Substitutions in a minibinder against the protease Prp

The target was the ribosomal processing cysteine protease Prp from Acholeplasmataceae.

Target sequence: MIKYSIKKHNDQIQEIKVTGHADYSESGSDIVCASVSTAIILTVNGIEFLGSIKNIEVDLKEGYFNLIVKENDKIVEGLLKNLEYTFEQLKTDYKKYIKNQKKEG

Starting binder sequence: MGPLEQMAERVFRSPLSPPMKVLAGAFLLQAIAFNSGDAEAVRRVKARVKELMEEAKREASPEERGFVRRAERFANYLIRGGERELERRRRAAQ

Predicted starting complex, target first:
Amino acid sequence: MIKYSIKKHNDQIQEIKVTGHADYSESGSDIVCASVSTAIILTVNGIEFLGSIKNIEVDLKEGYFNLIVKENDKIVEGLLKNLEYTFEQLKTDYKKYIKNQKKEG
Amino acid sequence: MGPLEQMAERVFRSPLSPPMKVLAGAFLLQAIAFNSGDAEAVRRVKARVKELMEEAKREASPEERGFVRRAERFANYLIRGGERELERRRRAAQ
């Protein structure tokens, strides 16, 4: 099961966290793993390529991804919205394999 | 050609397998829509991803067919997401 959470302030994404492992023995989990890994890597690389890497902090290791926004800019905002949309679409199609881990205040 | 489209071109020329190119290309298409709203770039990347979808289906071994079909389905979701963002931007500009 892959779990993600997104924290926002004033409708702007401030933190994205992704944890967990997919079970490759099940047919739905292979696409979820490939898609999540691809989306995370391309998002971080896109932020770097567009010159905004200094505005974020990233921790990426086996079974764990955390991205914290240090300073808002339109590049970071756009790419993180894109990542959020991607996770929501995966959740809709593959509910057994990925879920949003909401935090209640 | 904008920077995110340049990234897509590098993906398309890479040694990645066709279904992986489909996923990465579709993600970059959506990112183009969300960051710049460049409709022409989205159309160009979509055409390349569609070609790669057909290549992936042609080259798939029996073991790969399920993954290739799921990759196609998800890539189409990503493309549709990018196209919805372009429509949102067009309406917001009115």

All structures and binding effects described here were predicted by computation, and none was measured in an experiment.

1. The binder substitutions Q30→G, N35→V and R73→K together ranked far better than the start and gave the new running best. In helix 2, glycine gave up the glutamine's hydrogen bonds to target N82 and T86, while valine settled against target I75, G78 and L79, which asparagine had only grazed. In helix 4, K73 formed a salt bridge with target D93. Binder F27 also gained a backbone hydrogen bond to target N82 and contact with L83. Glycine may have let helix 2 sit closer, and valine plausibly suited the nonpolar patch, but their contributions were not separated.

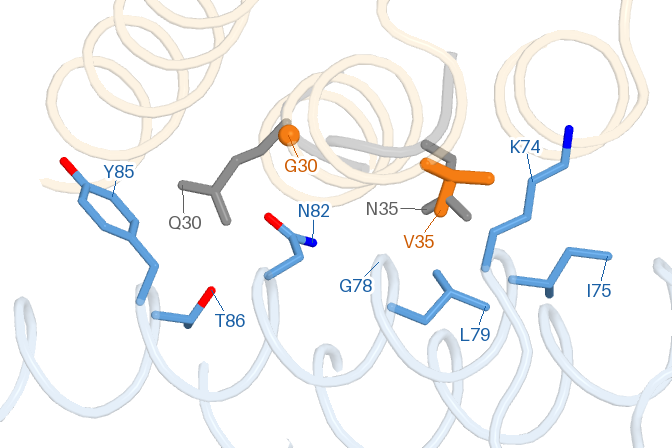
N35→V and Q30→G near target I75, G78, L79, N82 and T86, with old side chains in gray, new ones in orange and target residues in blue. Here and below, any dashes link polar atoms that lie close in one sampled model; a bond that most other predictions lack is treated as absent in the text.

2. G30→Y ranked far worse than the running best. Glycine had lain just within reach of target N82, and the tyrosine variant could not be placed reliably. A large ring probably did not fit where the helix approached the target, and G30 stayed.

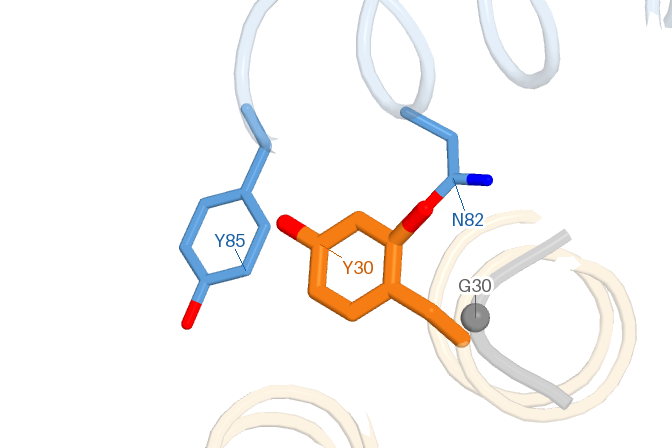
G30→Y beside target N82 and Y85.

3. L4→I, in helix 1, left the modelled interaction about unchanged. Both side chains rested against target L50, suggesting that this contact tolerated either branching pattern. L4 was retained.

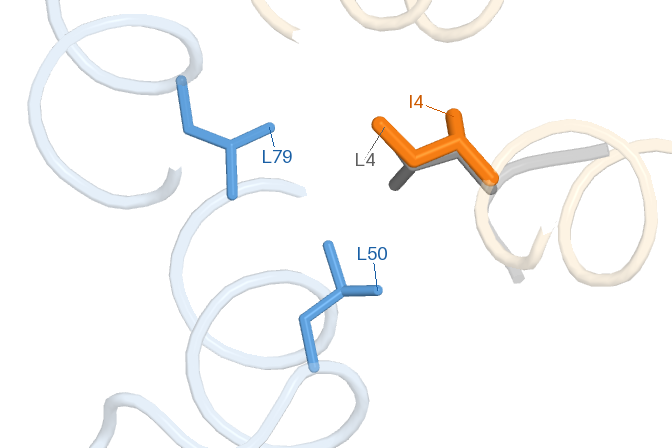
L4→I with target L50 and L79.

4. R70→D, in helix 4, was computed to be favorable and entered the running best. Arginine had made a salt bridge with target D30, hydrogen-bonded to the backbone of S27 and lain against S27 and I31. Aspartate kept only the contact with target I31. The contacts did not explain the gain, since apparently useful polar interactions were lost.

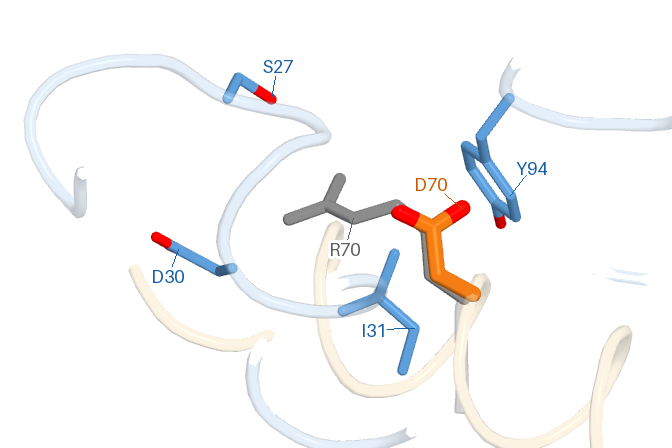
R70→D among target S27, D30, I31 and Y94.

5. With F27→N, V35→Y and L78→S, the modelled interaction got much weaker, and the variant was dropped. In helix 2, N27 kept the backbone hydrogen bond and still reached target A39 and L42, but lost the ring's packing against N82, L83 and T86. Binder Y35 met target L50, K74 and I75, leaving G78 and L79. In helix 4, S78 only brushed target Y85, where leucine had covered Y85 and T86. Lost nonpolar packing was a likely cause, though no single substitution could be blamed.

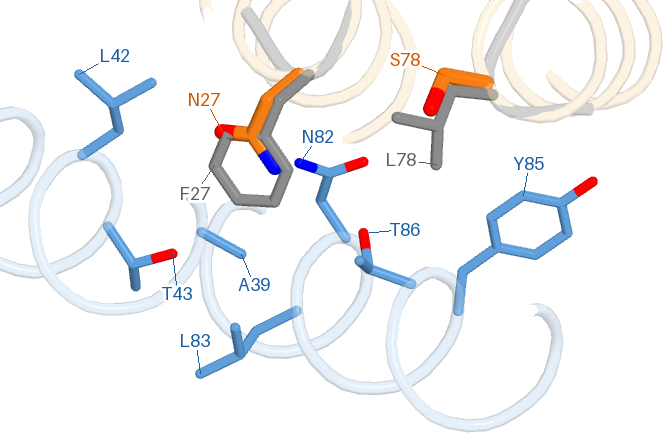
F27→N and L78→S with target A39, L42, N82, L83, Y85 and T86.

6. D70→T ranked far worse, so D70 remained. Threonine kept the contact with target I31 and added Y94, which gave no obvious reason for the decline. One possibility was that its β-branched side chain sat poorly in helix 4.

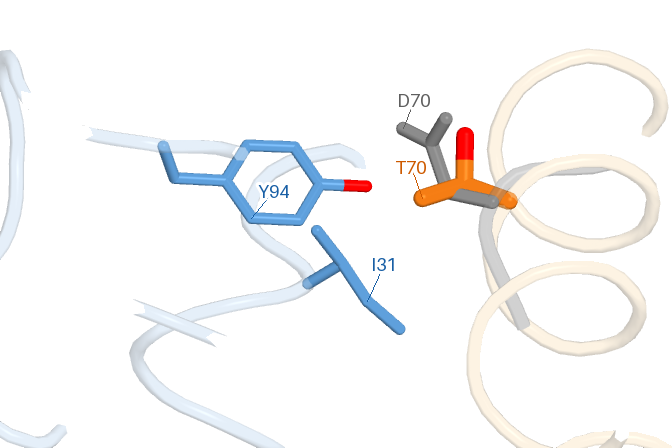
D70→T next to target I31 and Y94.

7. The combination of V35→L, K73→L and L78→V was computed to be strongly unfavorable and was set aside. In the running best, binder V35 lay against target I75, G78 and L79, binder L78 against target Y85 and T86, and binder K73 only skimmed target D93. The variant had no dependable bound arrangement, so the cause could not be traced. Keeping positions 35 and 78 hydrophobic was not enough in this combination.

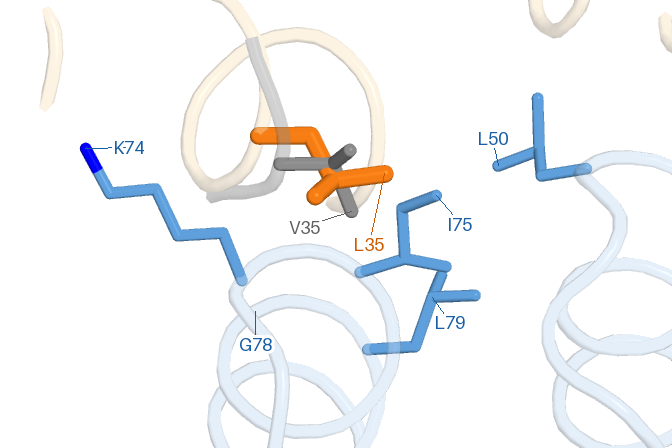
V35→L near target L50, K74, I75, G78 and L79.

8. F27→M made the modelled interaction much weaker. Methionine preserved the backbone hydrogen bond to target N82 and the contacts with A39 and L42, but met S35 and T38 in place of packing against N82, L83 and T86. A flexible chain apparently could not fill this site as the broad, rigid ring did, and F27 was kept.

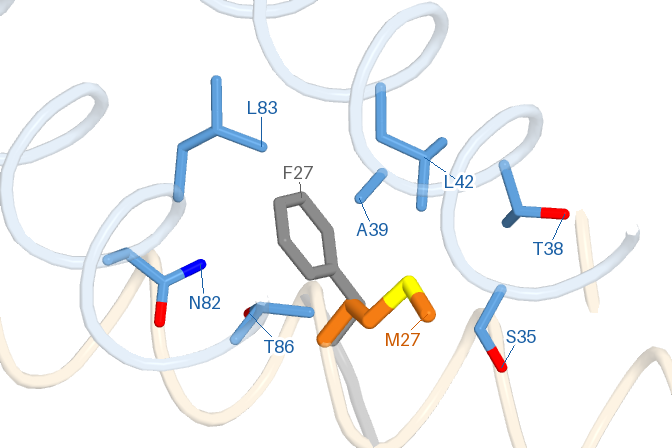
F27→M among target S35, T38, A39, L42, N82, L83 and T86.

9. L23→K, in helix 2, ranked far worse and was not carried forward. Lysine exchanged leucine's packing against target I31 for a hydrogen bond to S35. Binder F67 also came away from target I31 and A34, suggesting that the charge disturbed a nonpolar cluster shared by helices 2 and 4.

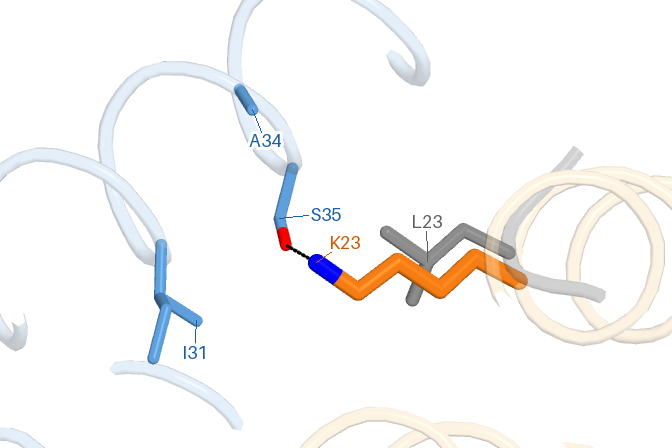
L23→K beside target I31, A34 and S35.

10. V35→Y, F74→H and G81→Y were together computed to be highly unfavorable, leaving the running best unchanged. Binder F74, in helix 4, had nestled among target S35, T86, Q89 and L90, while binder G81 had scarcely reached target Y85. No trustworthy complex was predicted for the variant. The more polar ring at 74 or the added bulk at 35 or 81 could have been responsible.

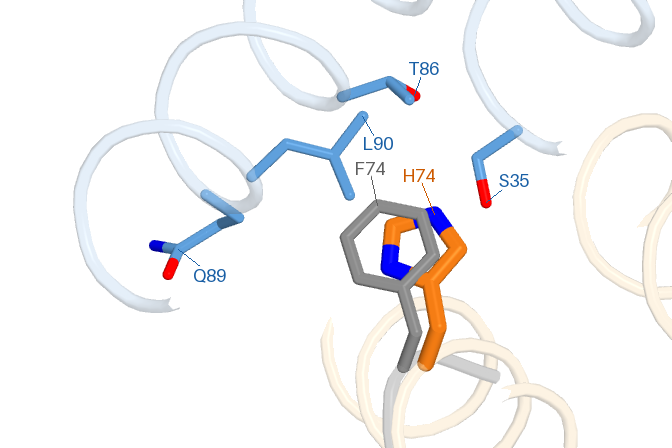
F74→H with target S35, T86, Q89 and L90.

11. The helix 4 variant with F67→I, D70→L and A71→S ranked far worse and was discarded. Phenylalanine had spanned target D30, I31 and A34, whereas isoleucine hardly reached I31. Binder L70 added contact with target Y94, and binder S71 lost alanine's faint contact with target I31. Binder F74 also separated from target S35. Poorer coverage around target I31 was a plausible cause, but the substitutions were not tested apart.

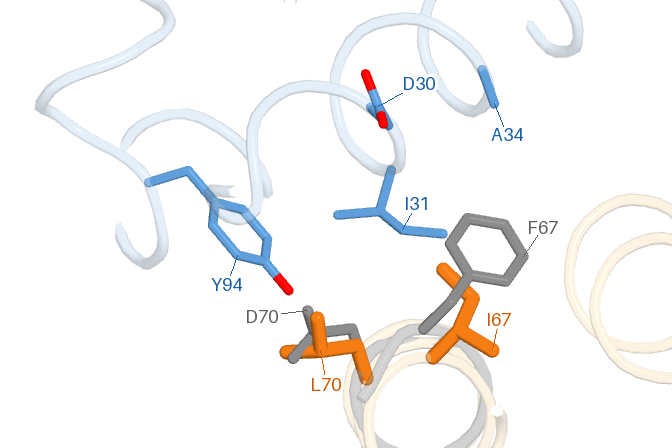
D70→L and F67→I near target D30, I31, A34 and Y94.

12. After A24→L, F67→K and G81→T, the modelled interaction was much weaker, and none was kept. Binder L24 firmed up marginal contacts with target T38 and L42, but binder K67 retained only a slight touch on target I31. Binder T81 pressed against target Y85, which lost its backbone hydrogen bond with binder Y77 and its packing with binder L78. The new contacts seemingly did not make up for those lost.

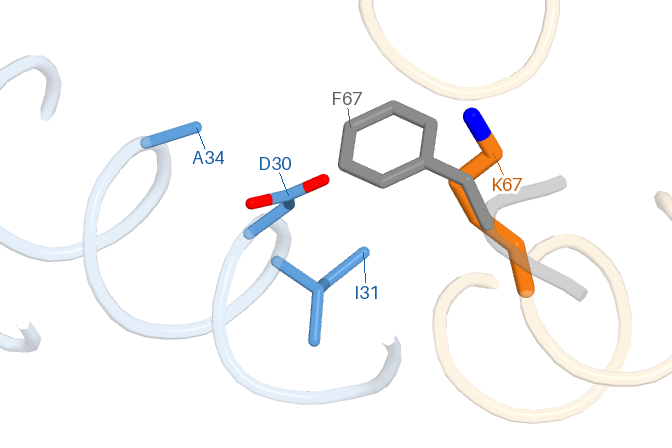
F67→K beside target D30, I31 and A34.

13. L4→S was computed to be strongly unfavorable, so leucine stayed. It had reached target L50 and L79, while serine only grazed L50. The small polar side chain probably left this hydrophobic patch uncovered.

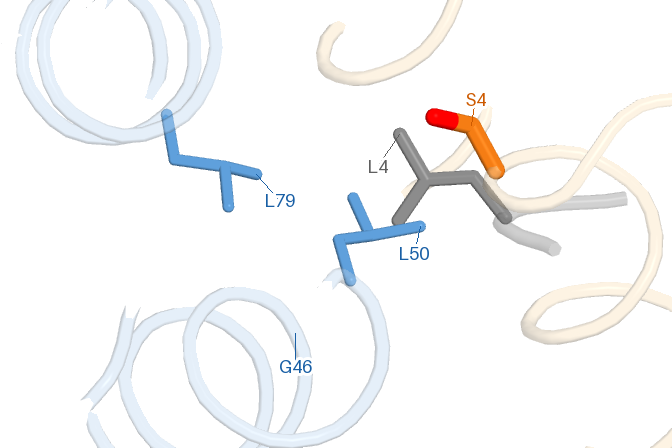
L4→S with target G46, L50 and L79.

14. G81→L ranked worse and was not adopted. Leucine lay against target Y85, and binder Y77 gained contact with target Q89. As in the variant containing T81, however, target Y85 lost the backbone hydrogen bond with binder Y77 and the packing with binder L78. A side chain here appeared to displace its neighbors' interactions.

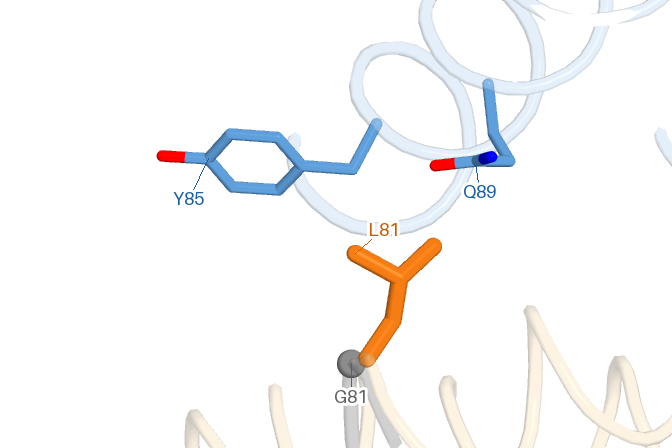
G81→L next to target Y85 and Q89.

15. F34→R, in helix 2, made the modelled interaction stronger and became part of the running best. Arginine kept the ring's contacts with target G78, K81, N82 and Y85 and added a hydrogen bond to N82. Its long aliphatic stem probably supplied the packing while its polar tip suited the target's amide.

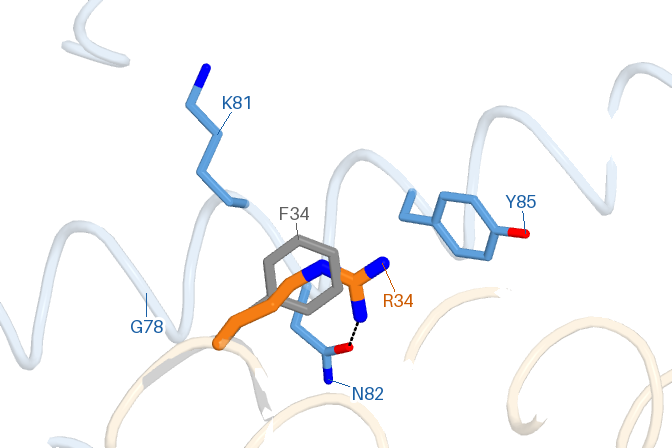
F34→R among target G78, K81, N82 and Y85.

16. Q6→H, in helix 1, was computed to be roughly neutral, and Q6 was retained. Glutamine had only brushed target F49 and histidine made no persistent contact, consistent with a position at the margin of the interface.

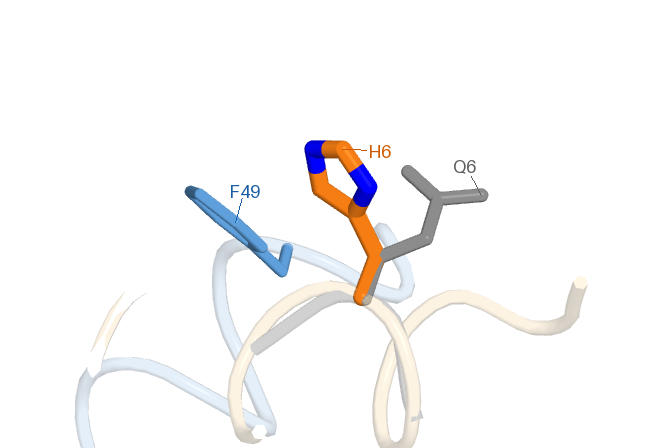
Q6→H near target F49.

17. D70→Q ranked about level with the running best, which kept D70. Glutamine maintained contact with target I31 and added Y94, just as threonine had. A negative charge therefore seemed unnecessary, and the contrast with threonine may have reflected shape or helix preference.

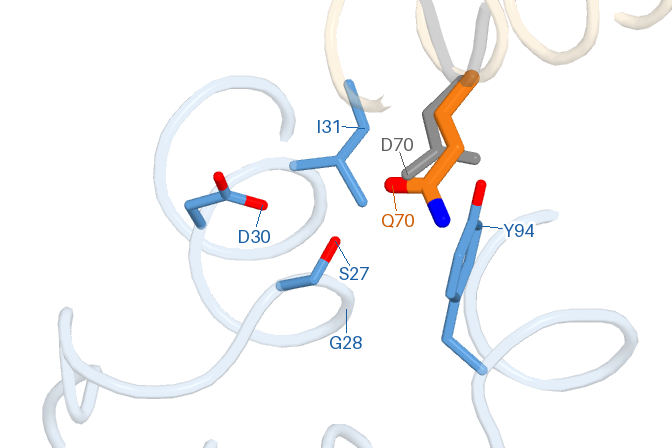
D70→Q with target S27, G28, D30, I31 and Y94.

18. L4→R ranked far worse and was dropped. Arginine still lay against target L50, but binder A31 lost its backbone hydrogen bond to target N82. A long, charged side chain at this nonpolar site may have disturbed the seating of helix 2.

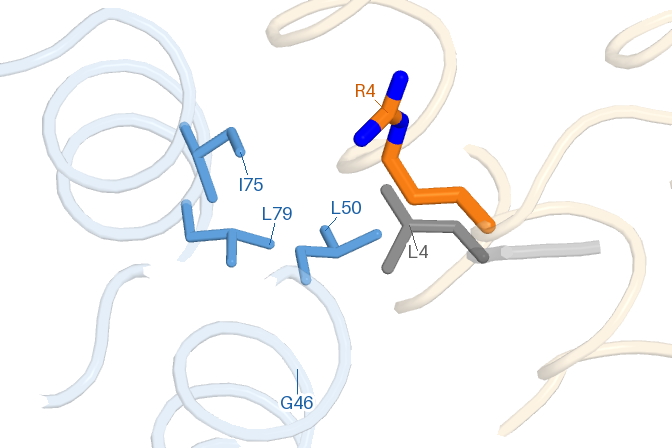
L4→R near target G46, L50, I75 and L79.

The overall best design was variant 15, carrying Q30→G, F34→R, N35→V, R70→D and R73→K. It ranked far better than the start, and its interface was predicted with confidence.

Final binder sequence: MGPLEQMAERVFRSPLSPPMKVLAGAFLLGAIARVSGDAEAVRRVKARVKELMEEAKREASPEERGFVRDAEKFANYLIRGGERELERRRRAAQ

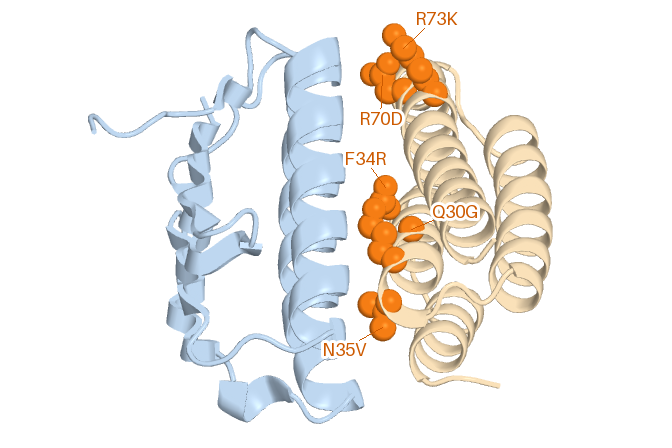
The whole final complex, with the target in pale blue, the binder in pale orange and side chains that differ from the start as orange spheres.

Against this target, the predictions favored a binder whose helix 2 lay close to target N82, held by backbone hydrogen bonds from binder F27 and A31. They preferred phenylalanine at 27, leucine at 23 against target I31, and arginine at 34 to combine packing with hydrogen bonding. Glycine at 30 and valine at 35 were favored as part of a group. In helix 1, position 4 called for leucine or isoleucine against target L50, beside the untested contacts of binder P3 and M7. In helix 4, binder F67, F74 and L78 supplied broad hydrophobic contact, although they were changed only in combinations, and aspartate or glutamine suited position 70.

The predictions disfavored serine or arginine at binder position 4, lysine at 23, methionine at 27, threonine at 70, and bulky replacements for the glycines at 30 and 81. An added contact tended not to help when it came at the cost of neighboring packing or backbone hydrogen bonds.